The target is the acyl-CoA thioester hydrolase YbgC from the PVC group of bacteria.

Target sequence: MSETPLASCKTVIRVRYCETDAMSYLHHANFFNYFEIGRTELFRQQGGNYRTMEERGFFLVVVHIECDYKSPGRYDDELTLETRLARQTPAKLEHEYTVMRGETLIAKGKSTLACVDRTGQVQRLTDEILFGDRLSKSRV

The site centers on a strand that includes V61 through Y69. Nearby lie the helical residues H28 and F32, the strand residues F59, V116 and D117, and a loop from R118 to Q121. The binder is an 83-residue minibinder whose fourth strand pairs with the target through backbone hydrogen bonds to V63, I65, C67 and Y69.

Starting binder: DKIIYEEKKIIIIKRGDKKIIITLRFKLYKFGGQFFLDLEITIKELNGKSQRMLFYRIFSKDEKTSFKKAKKIIKRVIKKFFN

Computed backbone of the complex, before any changes:
């Protein structure tokens, strides 16, 4: 299932001092922020425009996200985040995340996003909602 | 939006010579016409390397239903972690 993702991207992240605790370990809550960076960039590479989607009244919201911490990250580490779109259904976008420092596995994660409108009502995920007319015009 | 309720609970489970600390954080708020309950679960083995953080956003039109769903999620997550 996660072996052949629908789409993927890699993002390089340098751990900043403000992201570490007093013992120079990367605070675990920052991994969710890294995951957001990764899936936002992946959506952009797929031709998505998050701002335009929101202007049309549709919002991707996290309904579940998790992180398994395998090894500590530290200030000034260079991390490679791989973000994979593992599944897309009318109800959900499911992403998987792998954070590496070189060959060392730092963390793994998963997220599930759903689409809501301005009233908080769940909407079906369609290509039109996700990409609108811009995708149909900008396909190469 | 506006936070209606916020709570933190800590559960300590002893399994053999291991101590597992489970921290639950709840934030209830409204977005549009629905109640959103954000549930954060942190599971840490005190003397070990295992640590896991999970987040769920639960929404419904009814506060009670949101907390019932959260309870089910917490039970499932704890059960799966100790599998």
């Amino acid at each position: 299932m996660s072996e052949t993702p629908l789409a993927s991207c890699k993002t390089v992240i340098r751990v900043r001092y403000c992201e570490t605790d007093a013992m120079s370990y990367l605070h675990h809550a920052n991994f969710f922020n890294y995951f957001e960076i990764g899936r936002t960039e992946l959506f952009r590479q797929q031709g998505g425009n998050y701002r335009t989607m929101e202007e049309r009244g549709f919002f991707l919201v996290v309904v579940h996200i998790e992180c398994d911490y395998k090894s500590p990250g530290r200030y000034d580490d260079e991390l490679t985040l791989e973000t994979r779109l593992a599944r897309q259904t009318p109800a959900k976008l499911e992403h998987e995340y792998t954070v590496m420092r070189g060959e060392t596995l730092i963390a793994k994660g998963k997220s599930t996003l759903a689409c809501v409108d301005r009233t908080g009502q769940v909407q079906r995920l369609t290509d039109e909602i996700l990409f609108g007319d811009r995708l149909s015009k900008s396909r190469v | 939006d506006k936070i209606i309720y916020e709570e933190k609970k800590i559960i300590i489970i002893k399994r053999g010579d291991k101590k597992i600390i489970i921290t639950l954080r709840f934030k209830l708020y409204k977005f549009g016409g629905q109640f959103f309950l954000d549930l954060e679960i942190t599971i840490k083995e005190l003397n070990g390397k295992s640590q896991r953080m999970l987040f769920y956003r639960i929404f419904s039109k009814d506060e009670k239903t949101s907390f019932k769903k959260a309870k089910k999620i917490i039970k499932r997550v704890i059960k799966k972690f100790f599998n």

All structures and outcomes here come from computation, and none from experiment. Each candidate adds mutations to the parent sequence, the best binder so far.

## Candidate 1

Binder Q51 pairs with and rests against target Y69, while binder F59 contacts target V63 and V122. What would you expect Q51R and F59I to do to binding?

Prediction: They probably strengthen it, and both carry forward. R51 keeps the Y69 contacts and also packs against and hydrogen-bonds to target H28. I59 only grazes the target, and binder Q34 loses a hydrogen bond to target G120. Arginine's longer reach may explain the gain, though neither mutation is tested alone.

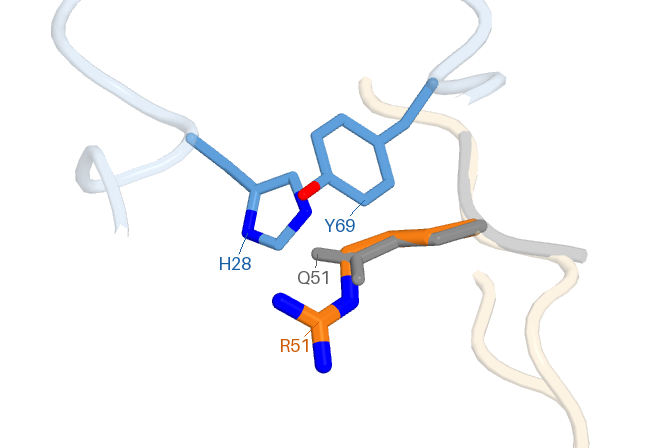
Q51R beside target H28 and Y69, with the old side chain gray, the new one orange and target residues blue. Each close-up shows one of several predicted models, with close polar atoms joined by dashes; a bond that most other predictions lack is treated as absent in the text.

## Candidate 2

Binder T42 has no steady target contact. R57 lies against target V62 and V63, pairing with the V63 backbone. How do T42Y and R57V affect predicted affinity?

Prediction: Affinity decreases. V57 keeps those contacts and Y42 reaches target H28, but binder R51 loses its hold on that histidine. The tyrosine may displace a more useful partner.

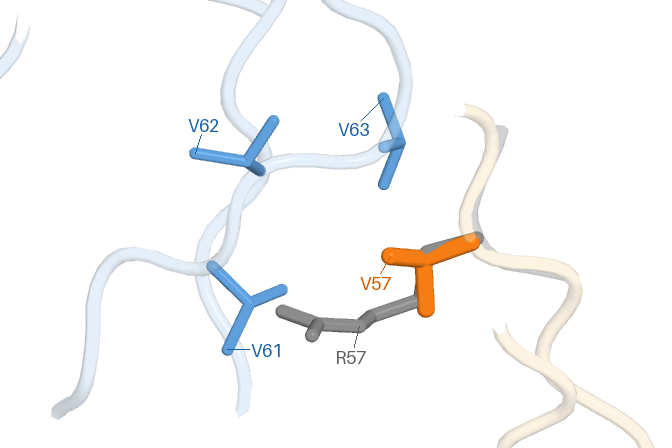
R57V with target V61, V62 and V63.

## Candidate 3

Binder G32 brushes the target's R118–G120 loop, and K49 brushes target Y69. With G32A and K49N, how would the binder fare against the parent sequence?

Prediction: Likely worse. A32 packs against target T119, and N49 stays peripheral. Binder Q34 regains its bond to G120, but G33 loses its backbone bond to T119, and F31 leaves target F59 and V116. Replacing flexible glycine may reshape the binder's loop.

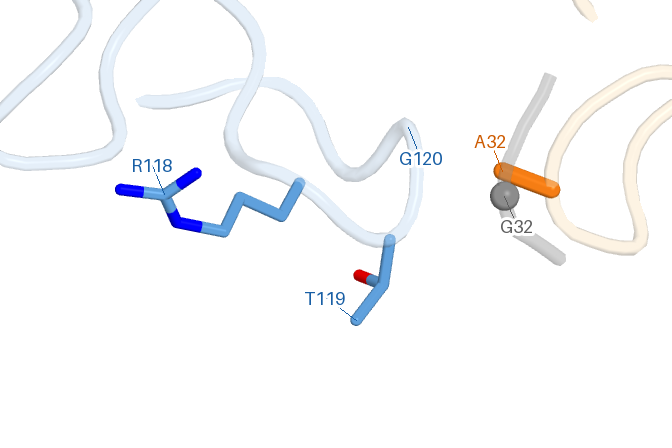
G32A with target R118, T119 and G120.

## Candidate 4

Binder Y56 rests on target H64, and R57 on target V62 and V63. What should Y56S and R57L do to predicted binding?

Prediction: They probably weaken it greatly, and no reliable complex emerges. Serine is too small to replace an aromatic ring and favors strands less, but without a pose the cause stays uncertain.

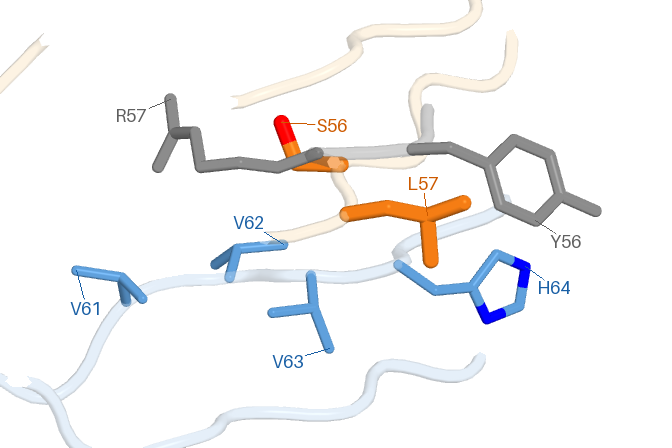
Y56S and R57L, laid onto the parent's pose, with target V61 through H64.

## Candidate 5

Binder R52 forms salt bridges with target E66 and D68, while R57 covers target V62 and V63. Evaluate the effect of R52V and R57K on predicted affinity.

Prediction: Affinity decreases. K57 keeps arginine's contacts and adds target V61, and binder F55 gains a bond to target H64. V52, however, hardly reaches the target. Losing the positive charge beside two acids is the likeliest cost.

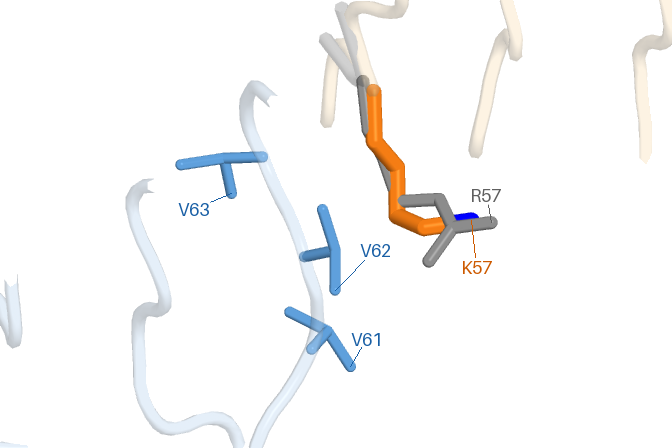
R57K with target V61, V62 and V63.

## Candidate 6

Binder I59 lightly touches target V61, V63, V116 and G120, near R57 on target V62 and V63. Would R57L and I59R improve on the parent sequence?

Prediction: The candidate likely fares worse. L57 contacts all three strand valines, and binder L54 and F55 gain contacts with target H64. But R59 makes little contact, binder F31 leaves target F59 and V116, and G33 loses its bond to T119. A charge at 59 may unsettle this largely nonpolar corner.

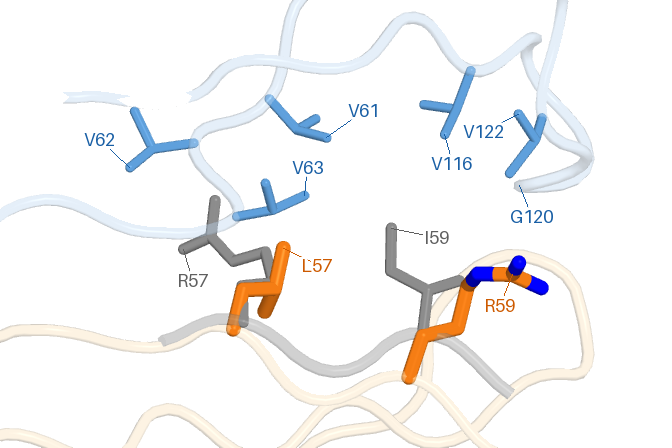
R57L and I59R with target V61, V62, V63, V116, G120 and V122.

## Candidate 7

Binder F55 packs against target F32, V62 and I65, while K49 skims target Y69. What do you expect K49Q and F55A to do to binding?

Prediction: They probably weaken it. Q49 has no lasting contact, and A55 keeps only the backbone bond to I65. Alanine presumably leaves this hydrophobic patch unfilled.

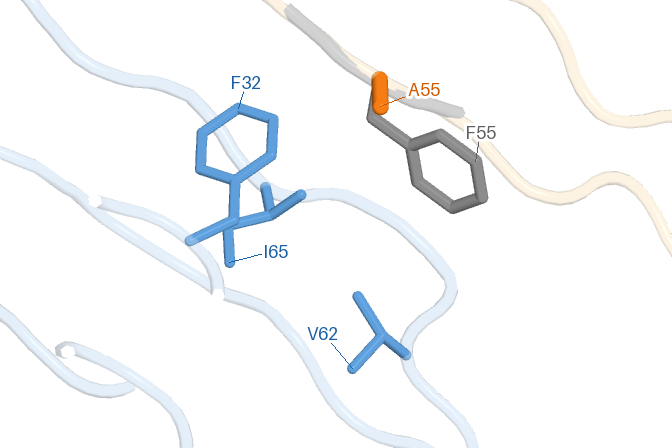
F55A with target F32, V62 and I65.

## Candidate 8

Binder K49 sits at the edge of target Y69, and R57 lies over target V62 and V63. How does predicted affinity respond to K49R and R57D?

Prediction: It falls sharply, with no dependable pose. K49R conserves charge, so suspicion falls on aspartate, which is short, negative and a poor strand former, an awkward match for valines.

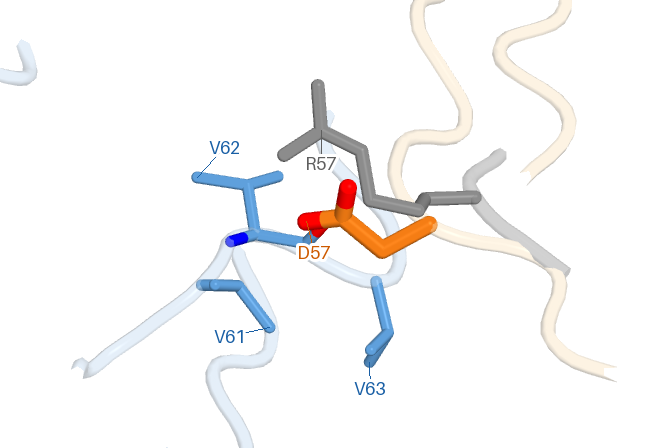
R57D, laid onto the parent's pose, with target V61, V62 and V63.

## Candidate 9

Binder M53 contacts target H28, A29 and F32 and pairs with C67. Binder Y56 rests on target H64. How would a binder carrying M53K and Y56H compare with the parent sequence?

Prediction: Likely worse. H56 still meets H64. K53 keeps F32 and the backbone bond, trading H28 and A29 for Y69. A charge among these aromatic rings may be costly, although the smaller ring at 56 could also contribute.

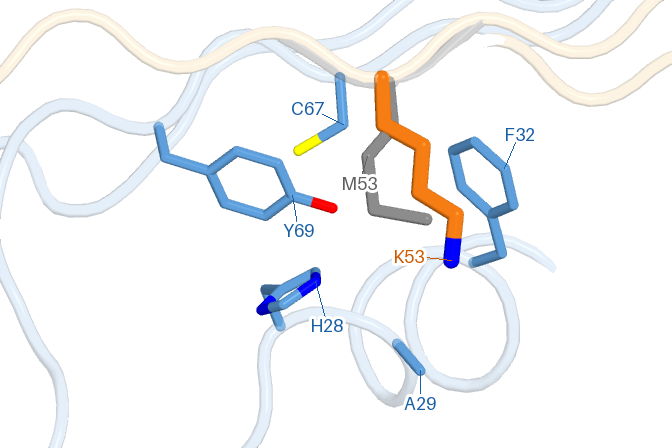
M53K with target H28, A29, F32, C67 and Y69.

## Candidate 10

Binder R51 contacts target H28 and Y69, hydrogen-bonding to both, and R57 covers target V62 and V63. What would you expect of binding after R51I and R57A?

Prediction: It probably weakens, although binder F55 gains a bond to target H64. I51 keeps the packing and backbone pairing but cannot hydrogen-bond to H28, and A57 no longer reaches V62. Either loss could matter.

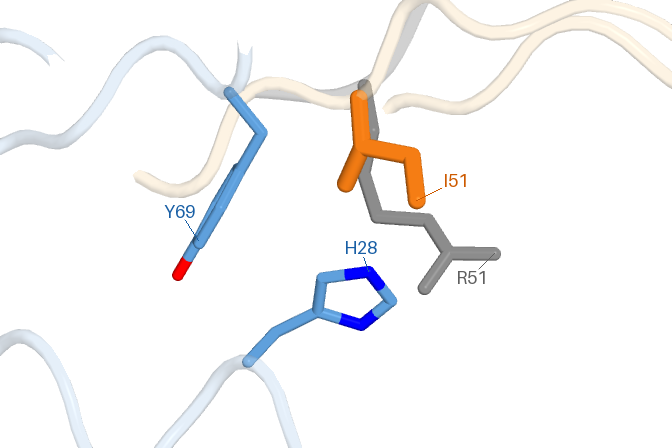
R51I with target H28 and Y69.

## Candidate 11

Binder Q34 leans on target G120, and R52 bridges target E66 and D68. Evaluate the effect of Q34H and R52K on predicted affinity.

Prediction: Affinity increases, and both mutations join the parent sequence. K52 preserves both salt bridges. H34 hydrogen-bonds to the backbone of target T119 and packs against G120 and Q121. This fuller contact with the loop plausibly supplies the gain.

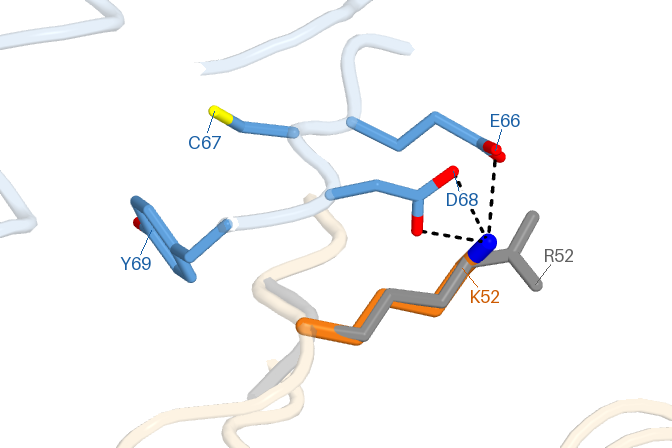
R52K with target E66, C67, D68 and Y69.

## Candidate 12

Binder F31 packs against target F59, R118 and G120, while R57 now contacts target V63. How would F31Y with R57K fare against the parent sequence?

Prediction: Likely worse. K57 matches arginine's contacts, but Y31 loses F59 and only skims the target loop. The added hydroxyl may hinder the ring's seating, though lysine could share the cost.

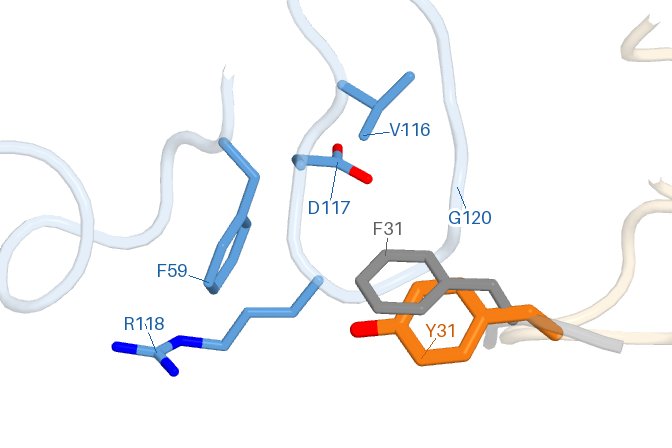
F31Y with target F59, V116, D117, R118 and G120.

## Candidate 13

Binder G32 lies lightly against target R118 and T119, and R57 pairs with target V63. What should G32N and R57I do to predicted binding?

Prediction: They probably weaken it severely, leaving no trustworthy pose. A side chain at 32 might distort the binder's loop, or branched isoleucine might fit poorly at 57. No contacts are available to decide.

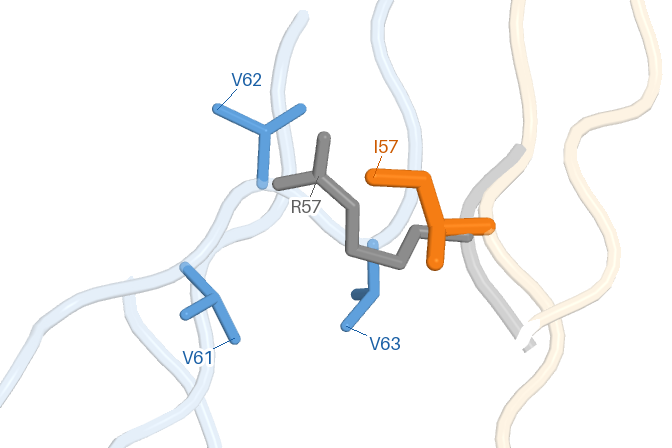
R57I with target V61, V62 and V63.

## Candidate 14

Binder F31 sits against target F59, R118 and G120, and K52 bridges target E66 and D68. How do F31Y and K52R affect predicted affinity?

Prediction: Affinity decreases. Y31 retains only R118, and R52 bridges only D68. Arginine reached both acids in earlier designs, so the lost bridge may reflect a small shift in fit.

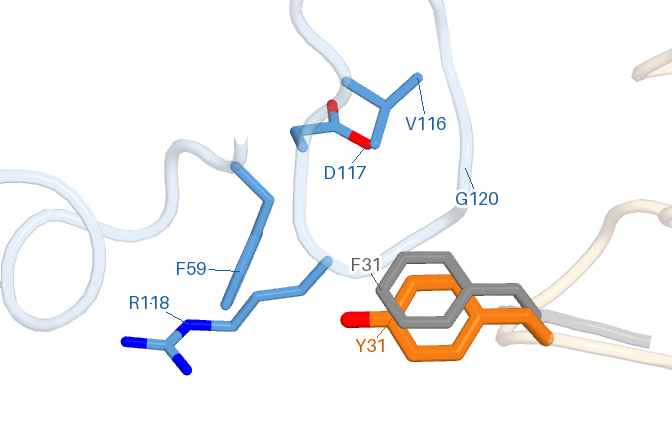
F31Y with target F59, V116, D117, R118 and G120.

## Candidate 15

Binder S50 hydrogen-bonds to target H28 and packs against H28 and Y69, while R57 rests on target V63. How would S50Q with R57I compare with the parent sequence?

Prediction: Likely far worse. Q50 has no steady contact, perhaps being too long for serine's place. I57 keeps the backbone bond but shifts its packing to target V62, which binder F55 loses. Both candidates with R57I fare very poorly, though each has a second mutation.

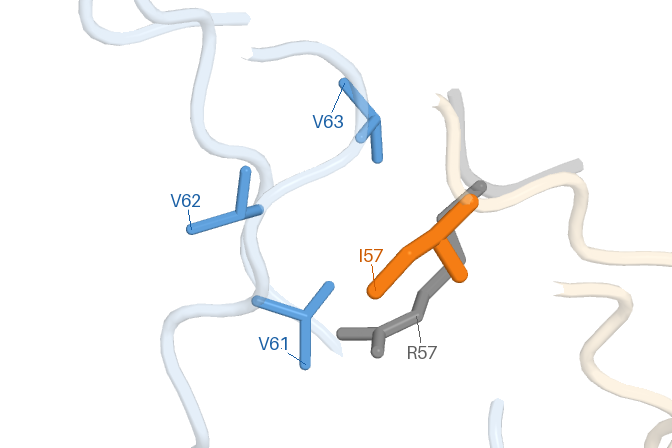
R57I with target V61, V62 and V63.

## Candidate 16

Binder G33 makes a backbone bond with target T119. M53 contacts target A29, F32 and Y69 and pairs with C67. What would you expect G33N and M53A to do to binding?

Prediction: They probably strengthen it, and both carry forward. The backbone bonds persist, and A53 still touches F32 and Y69. It loses A29, and binder K52 stops packing against target D68. The contacts do not explain the gain, though alanine may let the strands settle together more easily.

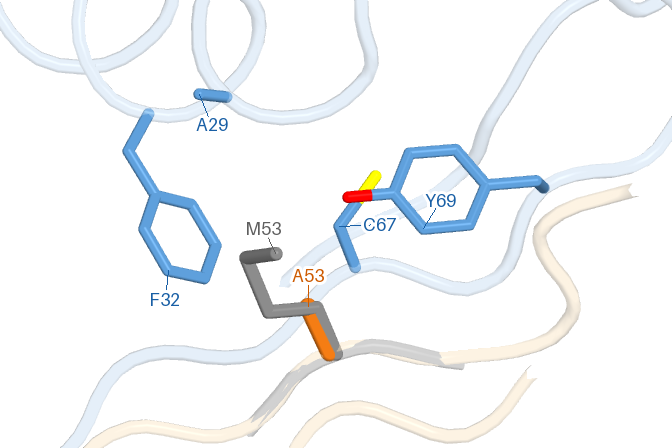
M53A with target A29, F32, C67 and Y69.

## Candidate 17

Binder F31 contacts target F59, R118 and G120, and F55 covers target V62 and I65. Evaluate the effect of F31Y and F55M on predicted affinity.

Prediction: There is no discernible effect, and the parent sequence stays. M55 reproduces phenylalanine's contacts, suggesting that nonpolar bulk suffices. Y31 keeps only G120, so its reduced packing is either tolerated here or offset by methionine.

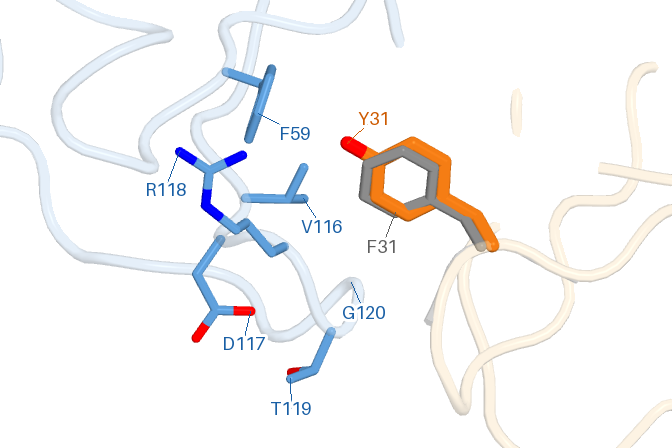
F31Y with target F59 and V116 through G120.

## Candidate 18

Binder N33 bonds through its backbone to target T119, and Y56 rests on target H64. How would N33K with Y56R fare against the parent sequence?

Prediction: Likely worse. K33 keeps the backbone bond. R56 still meets H64 and adds a hydrogen bond to the target V63 backbone, while binder L54 also reaches H64. These contacts do not account for the decline, though tyrosine's ring may suit H64 better.

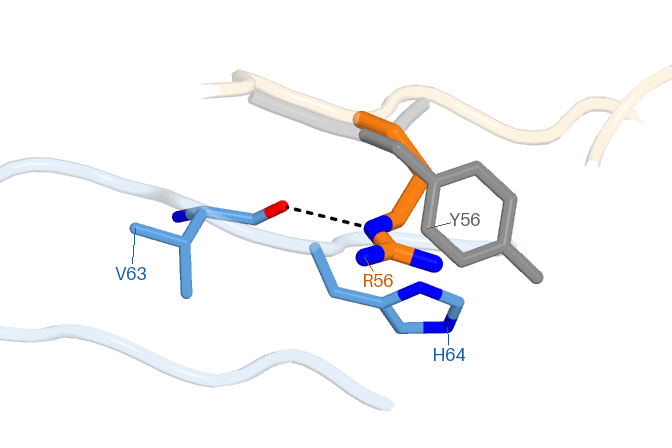
Y56R with target V63 and H64.

## What the target favors

The best design is candidate 16, which carries G33N, Q34H, Q51R, R52K, M53A and F59I. It has a confidently modelled interface and is predicted to bind far better than the starting binder.

Final binder: DKIIYEEKKIIIIKRGDKKIIITLRFKLYKFGNHFFLDLEITIKELNGKSRKALFYRIISKDEKTSFKKAKKIIKRVIKKFFN

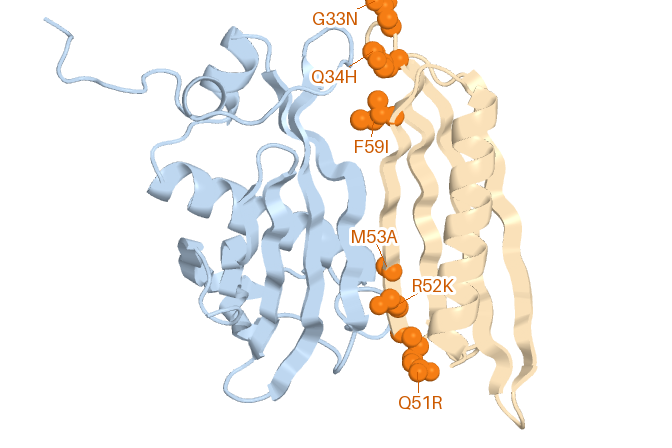
The final complex, with the target pale blue, the binder pale orange and side chains that differ from the start as orange spheres.

Because mutations come in pairs, preferences at single positions are inferences. The predictions favor a binder strand whose residues 51, 53, 55 and 57 pair with target Y69, C67, I65 and V63. Along it, they favor arginine at 51, a positive charge at 52 facing target E66 and D68, and a small nonpolar residue at 53 beside target F32. Position 55 suits phenylalanine or methionine over target V62 and I65, and 56 suits tyrosine against target H64. Arginine at 57 contacts V63 and, in the final model, hydrogen-bonds to the V62 backbone. Every candidate replacing it is predicted to bind worse.

On either side of the strand, the predictions favor binder S50 against target H28, and binder F31, G32, N33 and H34 beside the target's R118–Q121 loop. They disfavor an uncharged residue at 52, a charge at 53 or 59, alanine at 55, larger residues at 32 or 50, and especially aspartate or isoleucine at 57.